# Mutating a minibinder against a Campylobacteraceae HMA domain-containing protein

The target is an HMA domain-containing protein from Campylobacteraceae.

Target sequence: MKTFEANNIHCQNCANTIKNALEDDFGKIEVDLSKEPRQVRVDLKDSEVEKFKSEMADLGFDIIKEL

Starting binder sequence: SRLVRRAKREFQRAVREARSFEDIRRALAEFLREAAGRGVSEERLMAVFREAGRASESLQFQKIVARRIVHYVMEGLSTEEIERRARKIISSAQ

Predicted structure:
Amino acid sequence: MKTFEANNIHCQNCANTIKNALEDDFGKIEVDLSKEPRQVRVDLKDSEVEKFKSEMADLGFDIIKEL
Amino acid sequence: SRLVRRAKREFQRAVREARSFEDIRRALAEFLREAAGRGVSEERLMAVFREAGRASESLQFQKIVARRIVHYVMEGLSTEEIERRARKIISSAQ
């Protein structure tokens, strides 16, 4: 289970968009809107992290860092 | 091919600079014309993109759907699978 901080996640609609766009490829995604910056939690292998970051950036939700 | 990778880069620039639904639509249509060799239907994928425009006036949301359509074309998914995935995203606007 890995946790990331990400930009531009403003509300539940953004969170739902992330989940609907990416869960088919990466599995269950949790978005924590109680944090600033917002946090995204997903169970990734180390080998999947760069692809996940790239796809988040393509959506406009750039990953800031892994926690 | 090199032409499709270049078309993707041009699409990314155009969408980054887009200020309206029409700007995004034009960028997507240009990319899909360049990607015709991938076997996807420009007509059907543009129709799905127009569904996104009807579902939301948010420019950010419209950009997301267009970017994902391009992503799926680059991954080699069929028109049918791209439609399914894009419509799943569009449902988040409802």
């Amino acid at each position: 289970m890995k946790t990331f901080e990400a930009n531009n996640i403003h509300c539940q609609n953004c969170a739902n968009t992330i989940k609907n766009a990416l869960e088919d490829d990466f599995g269950k995604i949790e978005v924590d809107l109680s944090k600033e910056p917002r946090q995204v939690r997903v169970d990734l292998k180390d080998s999947e992290v760069e692809k996940f970051k790239s796809e988040m950036a393509d959506l406009g939700f750039d990953i800031i860092k892994e926690l | 091919s090199r032409l499709v990778r270049r078309a993707k880069r041009e699409f990314q620039r155009a969408v980054r600079e887009a200020r309206s639904f029409e700007d995004i639509r034009r960028a997507l249509a240009e990319f899909l014309r360049e990607a015709a060799g991938r076997g996807v239907s420009e007509e059907r994928l543009m129709a799905v993109f127009r569904e996104a425009g009807r579902a939301s006036e948010s420019l950010q949301f419209q950009k997301i759907v267009a970017r994902r359509i391009v992503h799926y074309v680059m991954e080699g998914l069929s028109t049918e699978e791209i439609e399914r995935r894009a419509r799943k995203i569009i449902s988040s606007a409802q």

All structures and binding effects described here are computed predictions, not experimental measurements.

## 1. Arg67Lys + Arg68Leu

With Arg67Lys + Arg68Leu, both in binder helix 4, predicted affinity is far lower than for the starting design, which remains the parent. In the parent, Arg68 forms a salt bridge with target Glu55 and lies against target Leu59, while Arg67 only grazes target Asp58. The variant has no reliable binding pose. Leucine is nonpolar and cannot pair with a carboxylate, so the lost charge at 68 is a plausible cause.

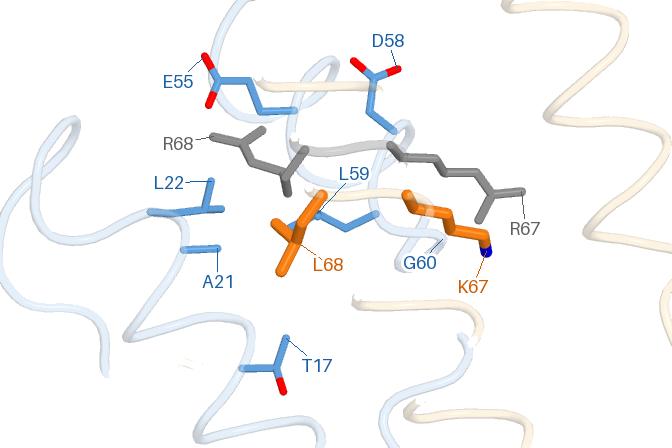
Arg67Lys + Arg68Leu near target Glu55, Asp58 and Leu59, with old side chains in gray, new ones in orange and target residues in blue. Dashes in these pictures mark polar contacts in a single prediction; the discussion ignores those that don't recur across predictions.

## 2. Arg67Val + Arg68Asn

The Arg67Val + Arg68Asn variant ranks far lower than the parent. It cannot be placed on the target with confidence, so its contacts are unknown. Asparagine keeps position 68 polar, but is neutral and much shorter than arginine. Polarity alone probably cannot replace a side chain that both covers target Leu59 and reaches target Glu55, although the charge removed at 67 may also matter.

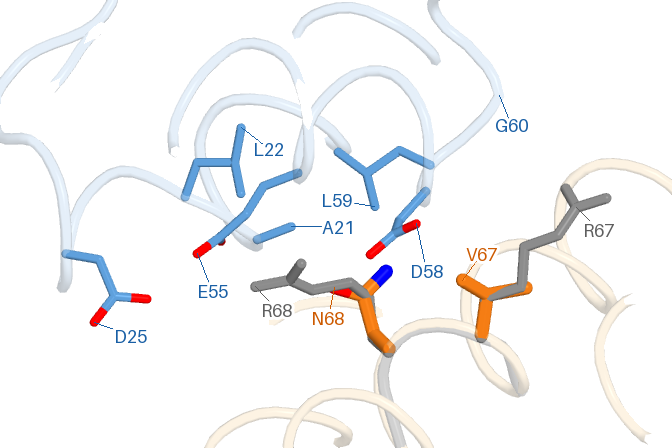
Arg67Val + Arg68Asn, superimposed on the parent's pose, near target Glu55, Asp58 and Leu59.

## 3. Val40Ile + Gln62His

Val40Ile + Gln62His leaves predicted affinity essentially unchanged, and the parent is kept. Binder position 40 lies in a loop and position 62 in helix 4. Neither makes a lasting contact with the target before or after mutation, which fits the neutral result.

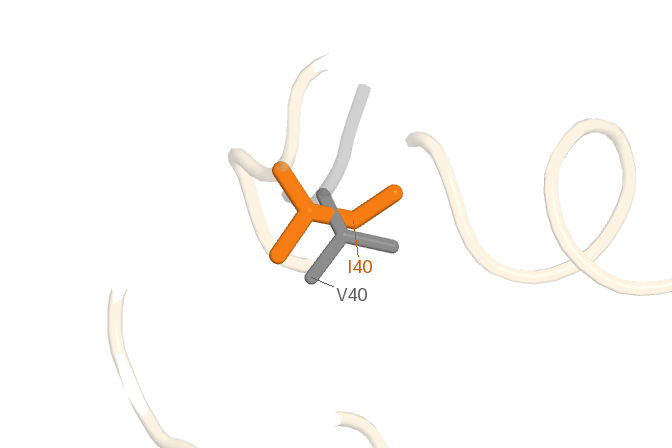
Val40Ile in a binder loop, with no target residue near enough to be drawn.

## 4. Glu30Arg + Glu75Arg

With Glu30Arg + Glu75Arg, predicted affinity is far higher, and this variant becomes the parent. In helix 4, Glu75 pairs with target Lys51 but also sits near the like charge of target Glu55. Arg75 instead forms a salt bridge with target Asp25. In helix 5, binder Ser92 exchanges its hydrogen bond to target Thr17 for bonds to target Asn20 and the backbone of target Asn16.

Replacing repulsion with attraction on an acidic surface is the likeliest explanation. Position 30, in helix 2, has no persistent target contact, but its mutation also makes the binder more positive and may contribute.

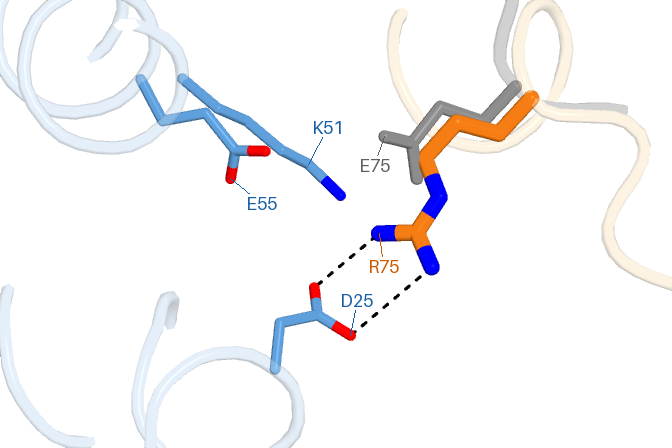
Glu75Arg with target Asp25, Lys51 and Glu55.

## 5. Ile64Val + Tyr72Gly

Ile64Val + Tyr72Gly, both in helix 4, ranks far below the parent. Ile64 rests against target Thr17 and Leu59, whereas the shorter valine reaches only Thr17. Gly72 loses the tyrosine's hydrogen bond to the backbone of target Ala21, and binder Ser92 loses its bonds to target Asn16 and Asn20. Thinner packing and glycine's tendency to destabilize a helix could both be responsible.

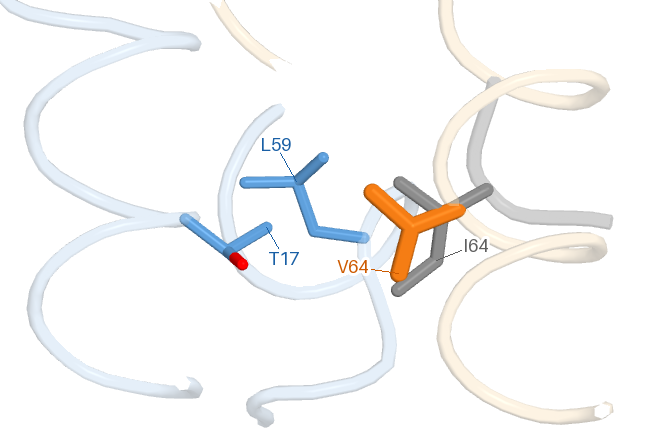
Ile64Val with target Thr17 and Leu59.

## 6. Ile64Met + Ser92Met

Predicted affinity for Ile64Met + Ser92Met is much lower than for the parent. Met64 keeps the contact with target Leu59 but gives up target Thr17. Met92 lies against target Asn16 and Asn20 without the hydrogen bonds that serine makes to them, and binder Tyr72 loses its bond to target Ala21. This polar patch appears to suit a small hydroxyl better than a long nonpolar chain, though the two mutations are not separated.

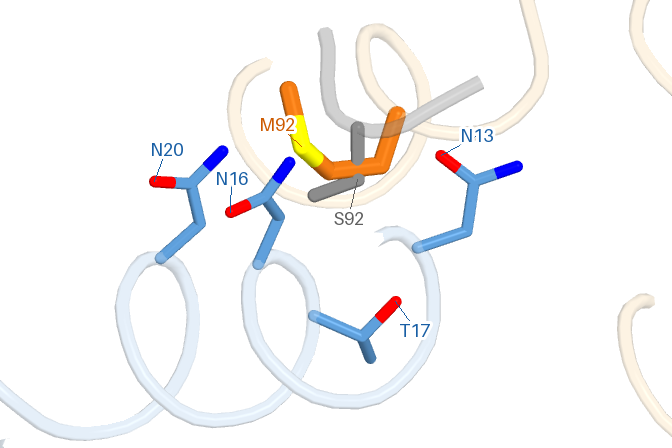
Ser92Met with target Asn13, Asn16, Thr17 and Asn20.

## 7. His71Lys + Arg75Glu

The variant carrying His71Lys + Arg75Glu ranks far lower. In helix 4, Lys71 keeps the histidine's packing against target Glu55 and adds a salt bridge to it. Glu75, however, loses the pairing with target Asp25 and again puts negative charge beside Glu55. Binder Arg68 also replaces Tyr72 in bonding to the backbone of target Ala21. Since binder Arg30 is still present, the result supports the inference that the charge at 75 matters.

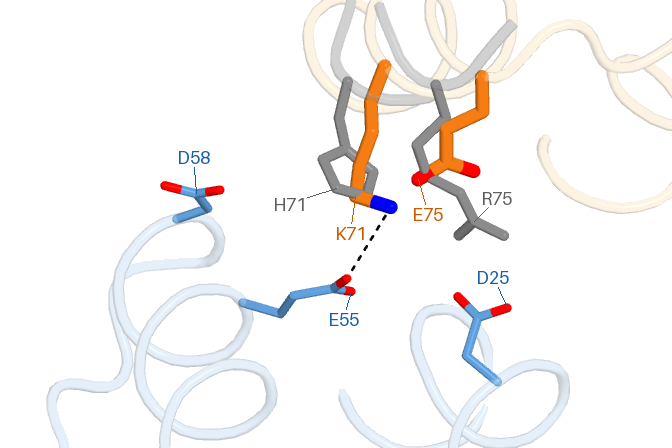
His71Lys + Arg75Glu with target Asp25, Glu55 and Asp58.

## 8. Arg68Asn + Arg85Leu

Arg68Asn + Arg85Leu gives a far lower predicted affinity. In the parent, Arg68 pairs with target Glu55, and Arg85, in helix 5, pairs with target Asp25. With neutral residues at both positions, no dependable pose emerges. The binder probably loses an electrostatic anchor from each of its interface helices.

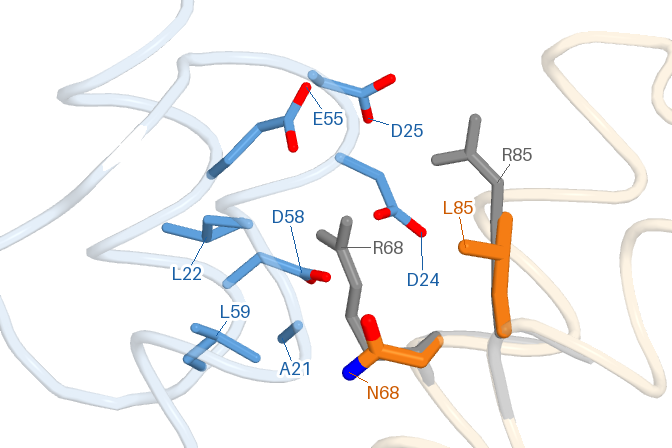
Arg68Asn + Arg85Leu, overlaid on the parent's pose, near target Asp25, Glu55 and Leu59.

## 9. Arg84Ala + Lys88Arg

With Arg84Ala + Lys88Arg in helix 5, the design ranks lower than the parent. Arg88 reproduces the lysine's contacts: packing and a backbone hydrogen bond with target Asn20, and a salt bridge with target Asp24. Ala84 loses its position's own bridge to Asp24, and binder Ser92 bonds to target Thr17 in place of Asn16 and Asn20. The longer side chain at 88 seems to add nothing that offsets these losses.

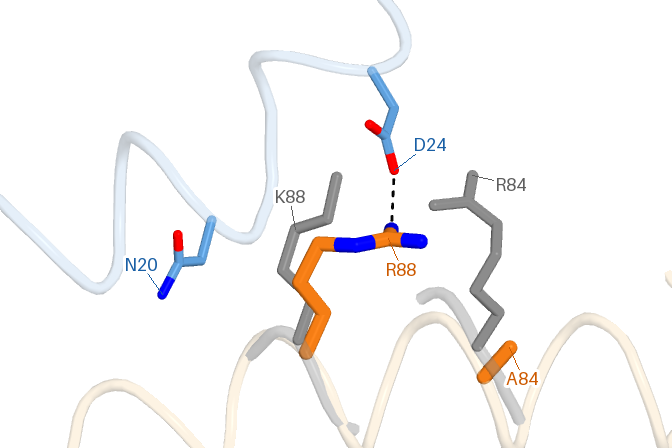
Arg84Ala + Lys88Arg with target Asn20 and Asp24.

## 10. Tyr72Ser + Arg85Tyr

For Tyr72Ser + Arg85Tyr, predicted affinity is much lower. Ser72 makes no sustained target contact, while Tyr85 takes over the hydrogen bond to the backbone of target Ala21 and leans on that residue. The salt bridge from 85 to target Asp25 disappears, as does that from binder Arg84 to target Asp24. A neutral hydrogen bond is apparently poor compensation for leaving these aspartates with fewer positive partners.

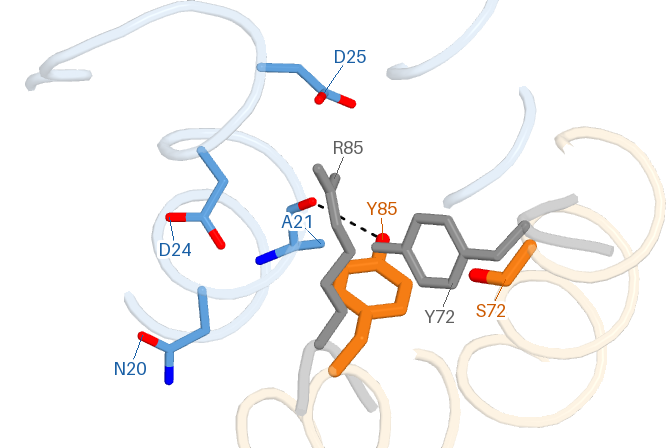
Tyr72Ser + Arg85Tyr with target Asn20, Ala21, Asp24 and Asp25.

## 11. Arg68Asn + Arg75Gln

Arg68Asn + Arg75Gln ranks far lower than the parent. Neutral amides replace the arginines that pair with target Glu55 and Asp25, and the binder's placement becomes uncertain. Every variant lacking Arg68 shares this uncertainty, whatever the accompanying mutation. That points to Arg68 as an anchor, although it is never changed alone.

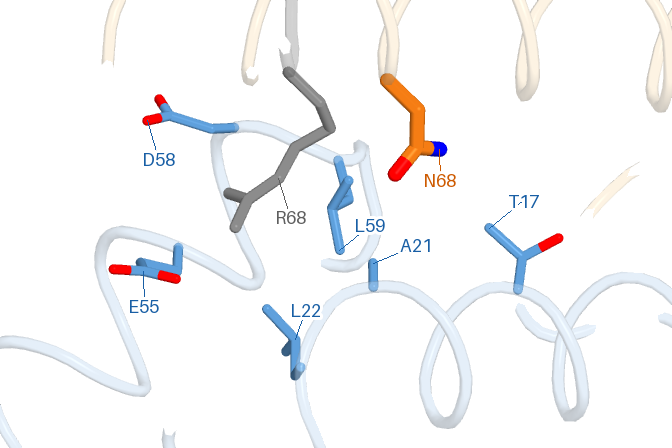
Arg68Asn near target Ala21, Glu55, Asp58 and Leu59.

## 12. Glu57Arg + His71Arg

Glu57Arg + His71Arg ranks higher and is carried forward as the parent. His71 simply rests against target Glu55. Arg71 lies along target Glu55 and Asp58, forms salt bridges with them, and hydrogen-bonds to target Ser54. Binder Arg67 gains a bond to the backbone of Asp58, while binder Tyr72 loses its bond to target Ala21.

Arginine's reach and broad guanidinium group seem well matched to carboxylates one helical turn apart. Binder position 57 lies in a loop without stable target contact, but an effect of its charge reversal cannot be excluded.

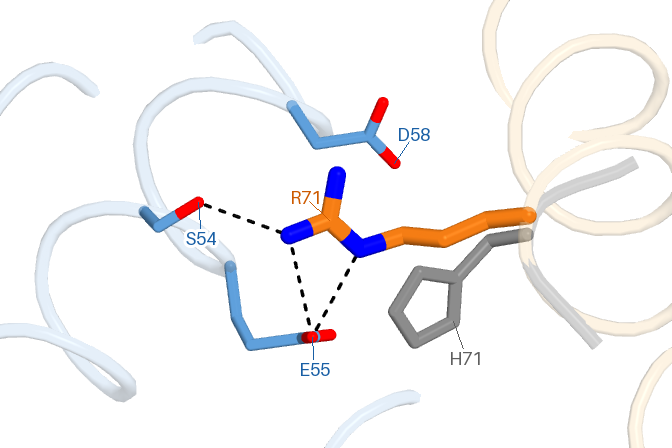
His71Arg with target Ser54, Glu55 and Asp58.

## 13. Arg85Asp + Ile89Glu

With Arg85Asp + Ile89Glu in helix 5, predicted affinity is far lower. In the parent, Arg85 pairs with target Asp25 and Ile89 covers target Ala21; the variant has no trustworthy pose. The new carboxylates would probably be repelled by target Asp24 and Asp25, and glutamate is a poor partner for an alanine methyl group.

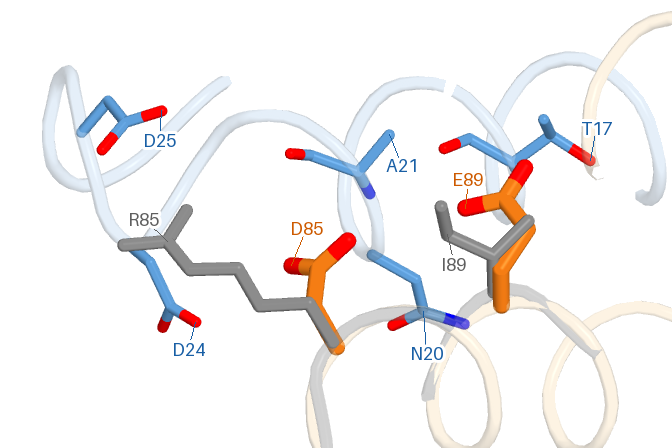
Arg85Asp + Ile89Glu, superimposed on the parent's pose, near target Ala21, Asp24 and Asp25.

## 14. Arg71Ala + Ser92Ala

The Arg71Ala + Ser92Ala variant ranks much lower. Ala71 retains only a glancing contact with target Asp58, and binder Arg67 loses its bond to that residue's backbone. Ala92 still meets target Asn16, but the hydrogen bonds from this position to target Asn20 and the backbone of Asn16 and Thr17 are gone. A new bond from binder Ser91 to Asn20 appears insufficient to make up for the polar contacts removed from both helices.

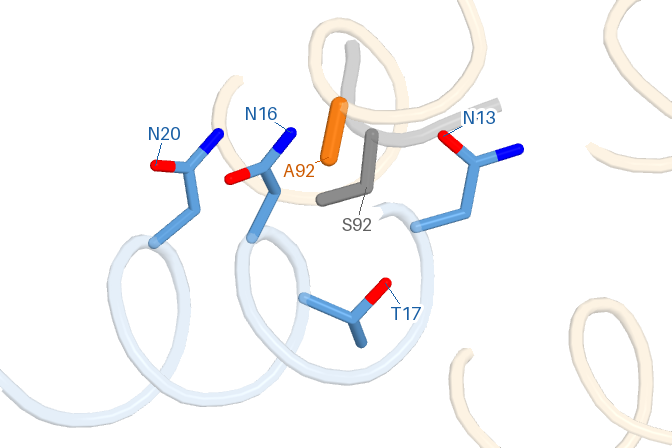
Ser92Ala with target Asn13, Asn16, Thr17 and Asn20.

## 15. Phe61Leu + Tyr72Phe

Phe61Leu + Tyr72Phe, both in helix 4, has a far lower predicted affinity than the parent. Phenylalanine and leucine at 61 each just brush target Thr17. Tyr72 has only a marginal contact with target Ala21 in this parent, and Phe72 has none that persists. These small contact changes do not explain so large a drop.

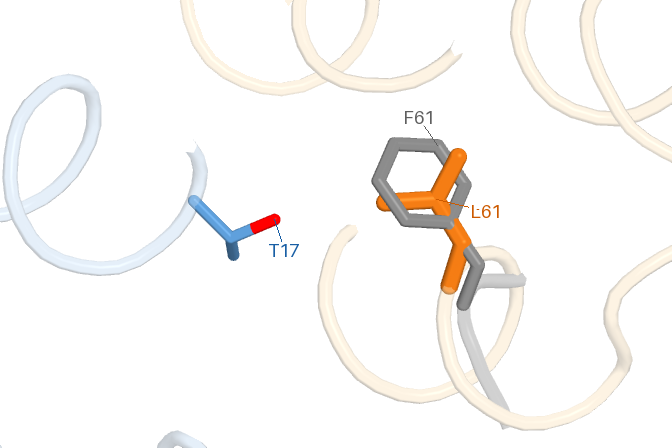
Phe61Leu with target Thr17.

## 16. Arg67Ile + Arg71Val

With Arg67Ile + Arg71Val, the design ranks far below the parent. Ile67 lies against target Asp58 without bonding to its backbone, and Val71 no longer engages target Ser54, Glu55 or Asp58. Among other shifts, binder Arg68 trades its salt bridge with Asp58 for one with target Asp25, and binder Tyr72 regains its bond to target Ala21. Branched nonpolar side chains presumably leave this acidic helix short of charged partners.

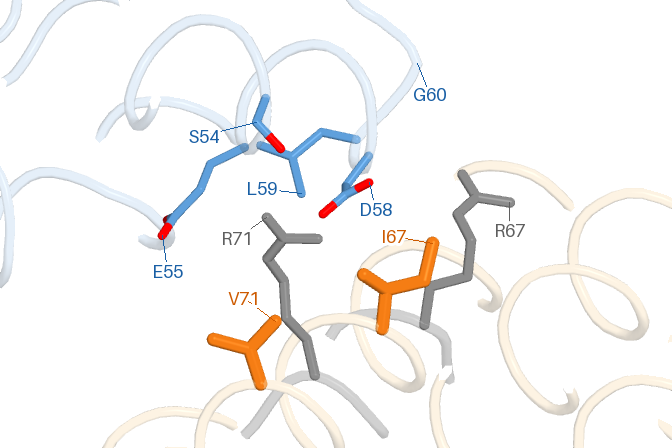
Arg67Ile + Arg71Val with target Ser54, Glu55, Asp58 and Leu59.

## 17. Phe61His + Arg71Tyr

Predicted affinity for Phe61His + Arg71Tyr is much lower. His61, like phenylalanine, hardly reaches target Thr17. Tyr71 stacks against target Glu55 and hydrogen-bonds to it, but makes no salt bridges and leaves target Ser54 and Asp58 behind. Binder Arg67 and Ser92 also lose their bonds to the target backbone. Bulk and a neutral donor at 71 seem not to replace arginine, although His61 may share the cost.

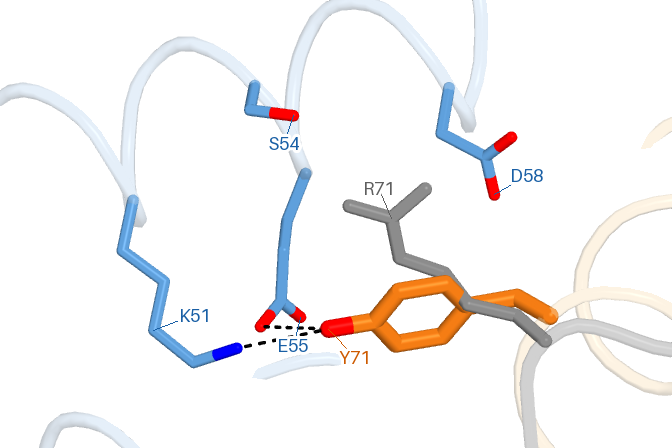
Arg71Tyr with target Lys51, Ser54, Glu55 and Asp58.

## 18. Arg71His + Ile89Thr

Arg71His + Ile89Thr ranks far lower than the parent. His71 returns to packing against target Glu55 alone, and binder Arg67 loses its bond to the backbone of target Asp58. The smaller Thr89 only skims target Thr17, Asn20 and Ala21, whereas isoleucine sits against Ala21. Binder Tyr72 and Ser91 gain hydrogen bonds, but lost charge pairing and looser packing probably outweigh them.

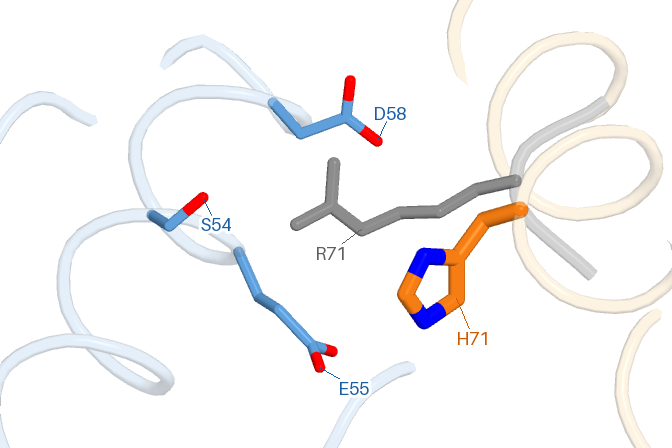
Arg71His with target Ser54, Glu55 and Asp58.

## 19. Arg67Ile + Ser91Ala

For Arg67Ile + Ser91Ala, predicted affinity is far lower. Ile67 replaces the hydrogen bond to the backbone of target Asp58 with simple packing. In helix 5, Ala91 loses a faint contact with target Asn20. The neighboring binder Ser92 loses its packing against target Thr17 and its bonds to the backbone of Asn16 and Thr17, gaining one to the Thr17 side chain. Because Arg71 is retained, the drop suggests that these flanking polar contacts also matter.

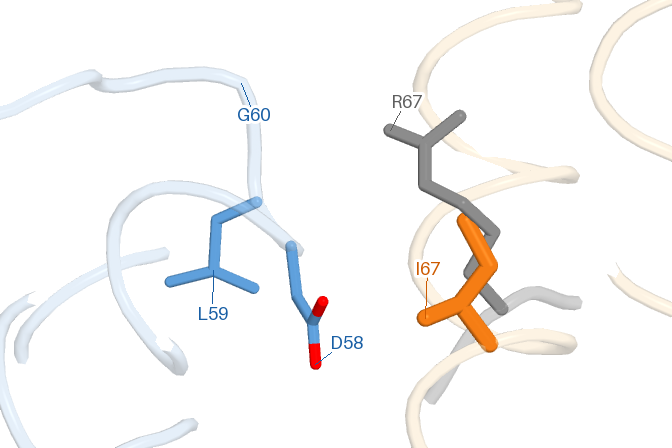
Arg67Ile with target Asp58, Leu59 and Gly60.

## The resulting design and what the target favors

The best design is variant 12, which carries Glu30Arg + Glu57Arg + His71Arg + Glu75Arg. Its predicted affinity is far higher than that of the starting design, and its interface is modelled with confidence.

Final binder sequence: SRLVRRAKREFQRAVREARSFEDIRRALARFLREAAGRGVSEERLMAVFREAGRASRSLQFQKIVARRIVRYVMRGLSTEEIERRARKIISSAQ

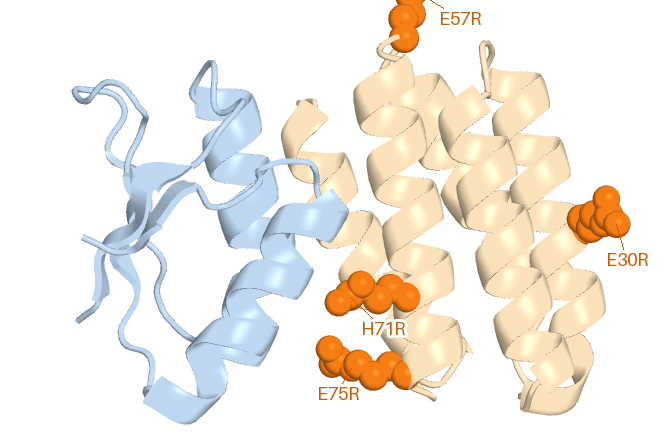
The whole final complex, with the target in pale blue, the binder in pale orange and the side chains that differ from the start as orange spheres.

The predictions favor long, positively charged side chains facing the target's acidic patches. On binder helix 4, Arg68 and Arg71 pair with target Glu55 and Asp58, while Arg67 bonds to the backbone of Asp58. Binder Arg75 and Arg85 pair with target Asp25, and binder Arg84 and Lys88 with target Asp24.

Alongside these charges, the predictions favor a close fit: isoleucine at binder position 64 spanning target Thr17 and Leu59, isoleucine at 89 over target Ala21, and a small, hydrogen-bonding serine at 92 beside target Asn16, Thr17 and Asn20. They also favor keeping binder Phe61, Tyr72 and Ser91, despite their slight contacts. All mutations come in pairs, so each preference at a single position is an inference.

The changes to avoid, on these predictions, are removing Arg68, placing acidic residues at 75, 85 or 89, putting neutral side chains at 67, 71, 84 or 85, shrinking the interface isoleucines, and making position 92 nonpolar.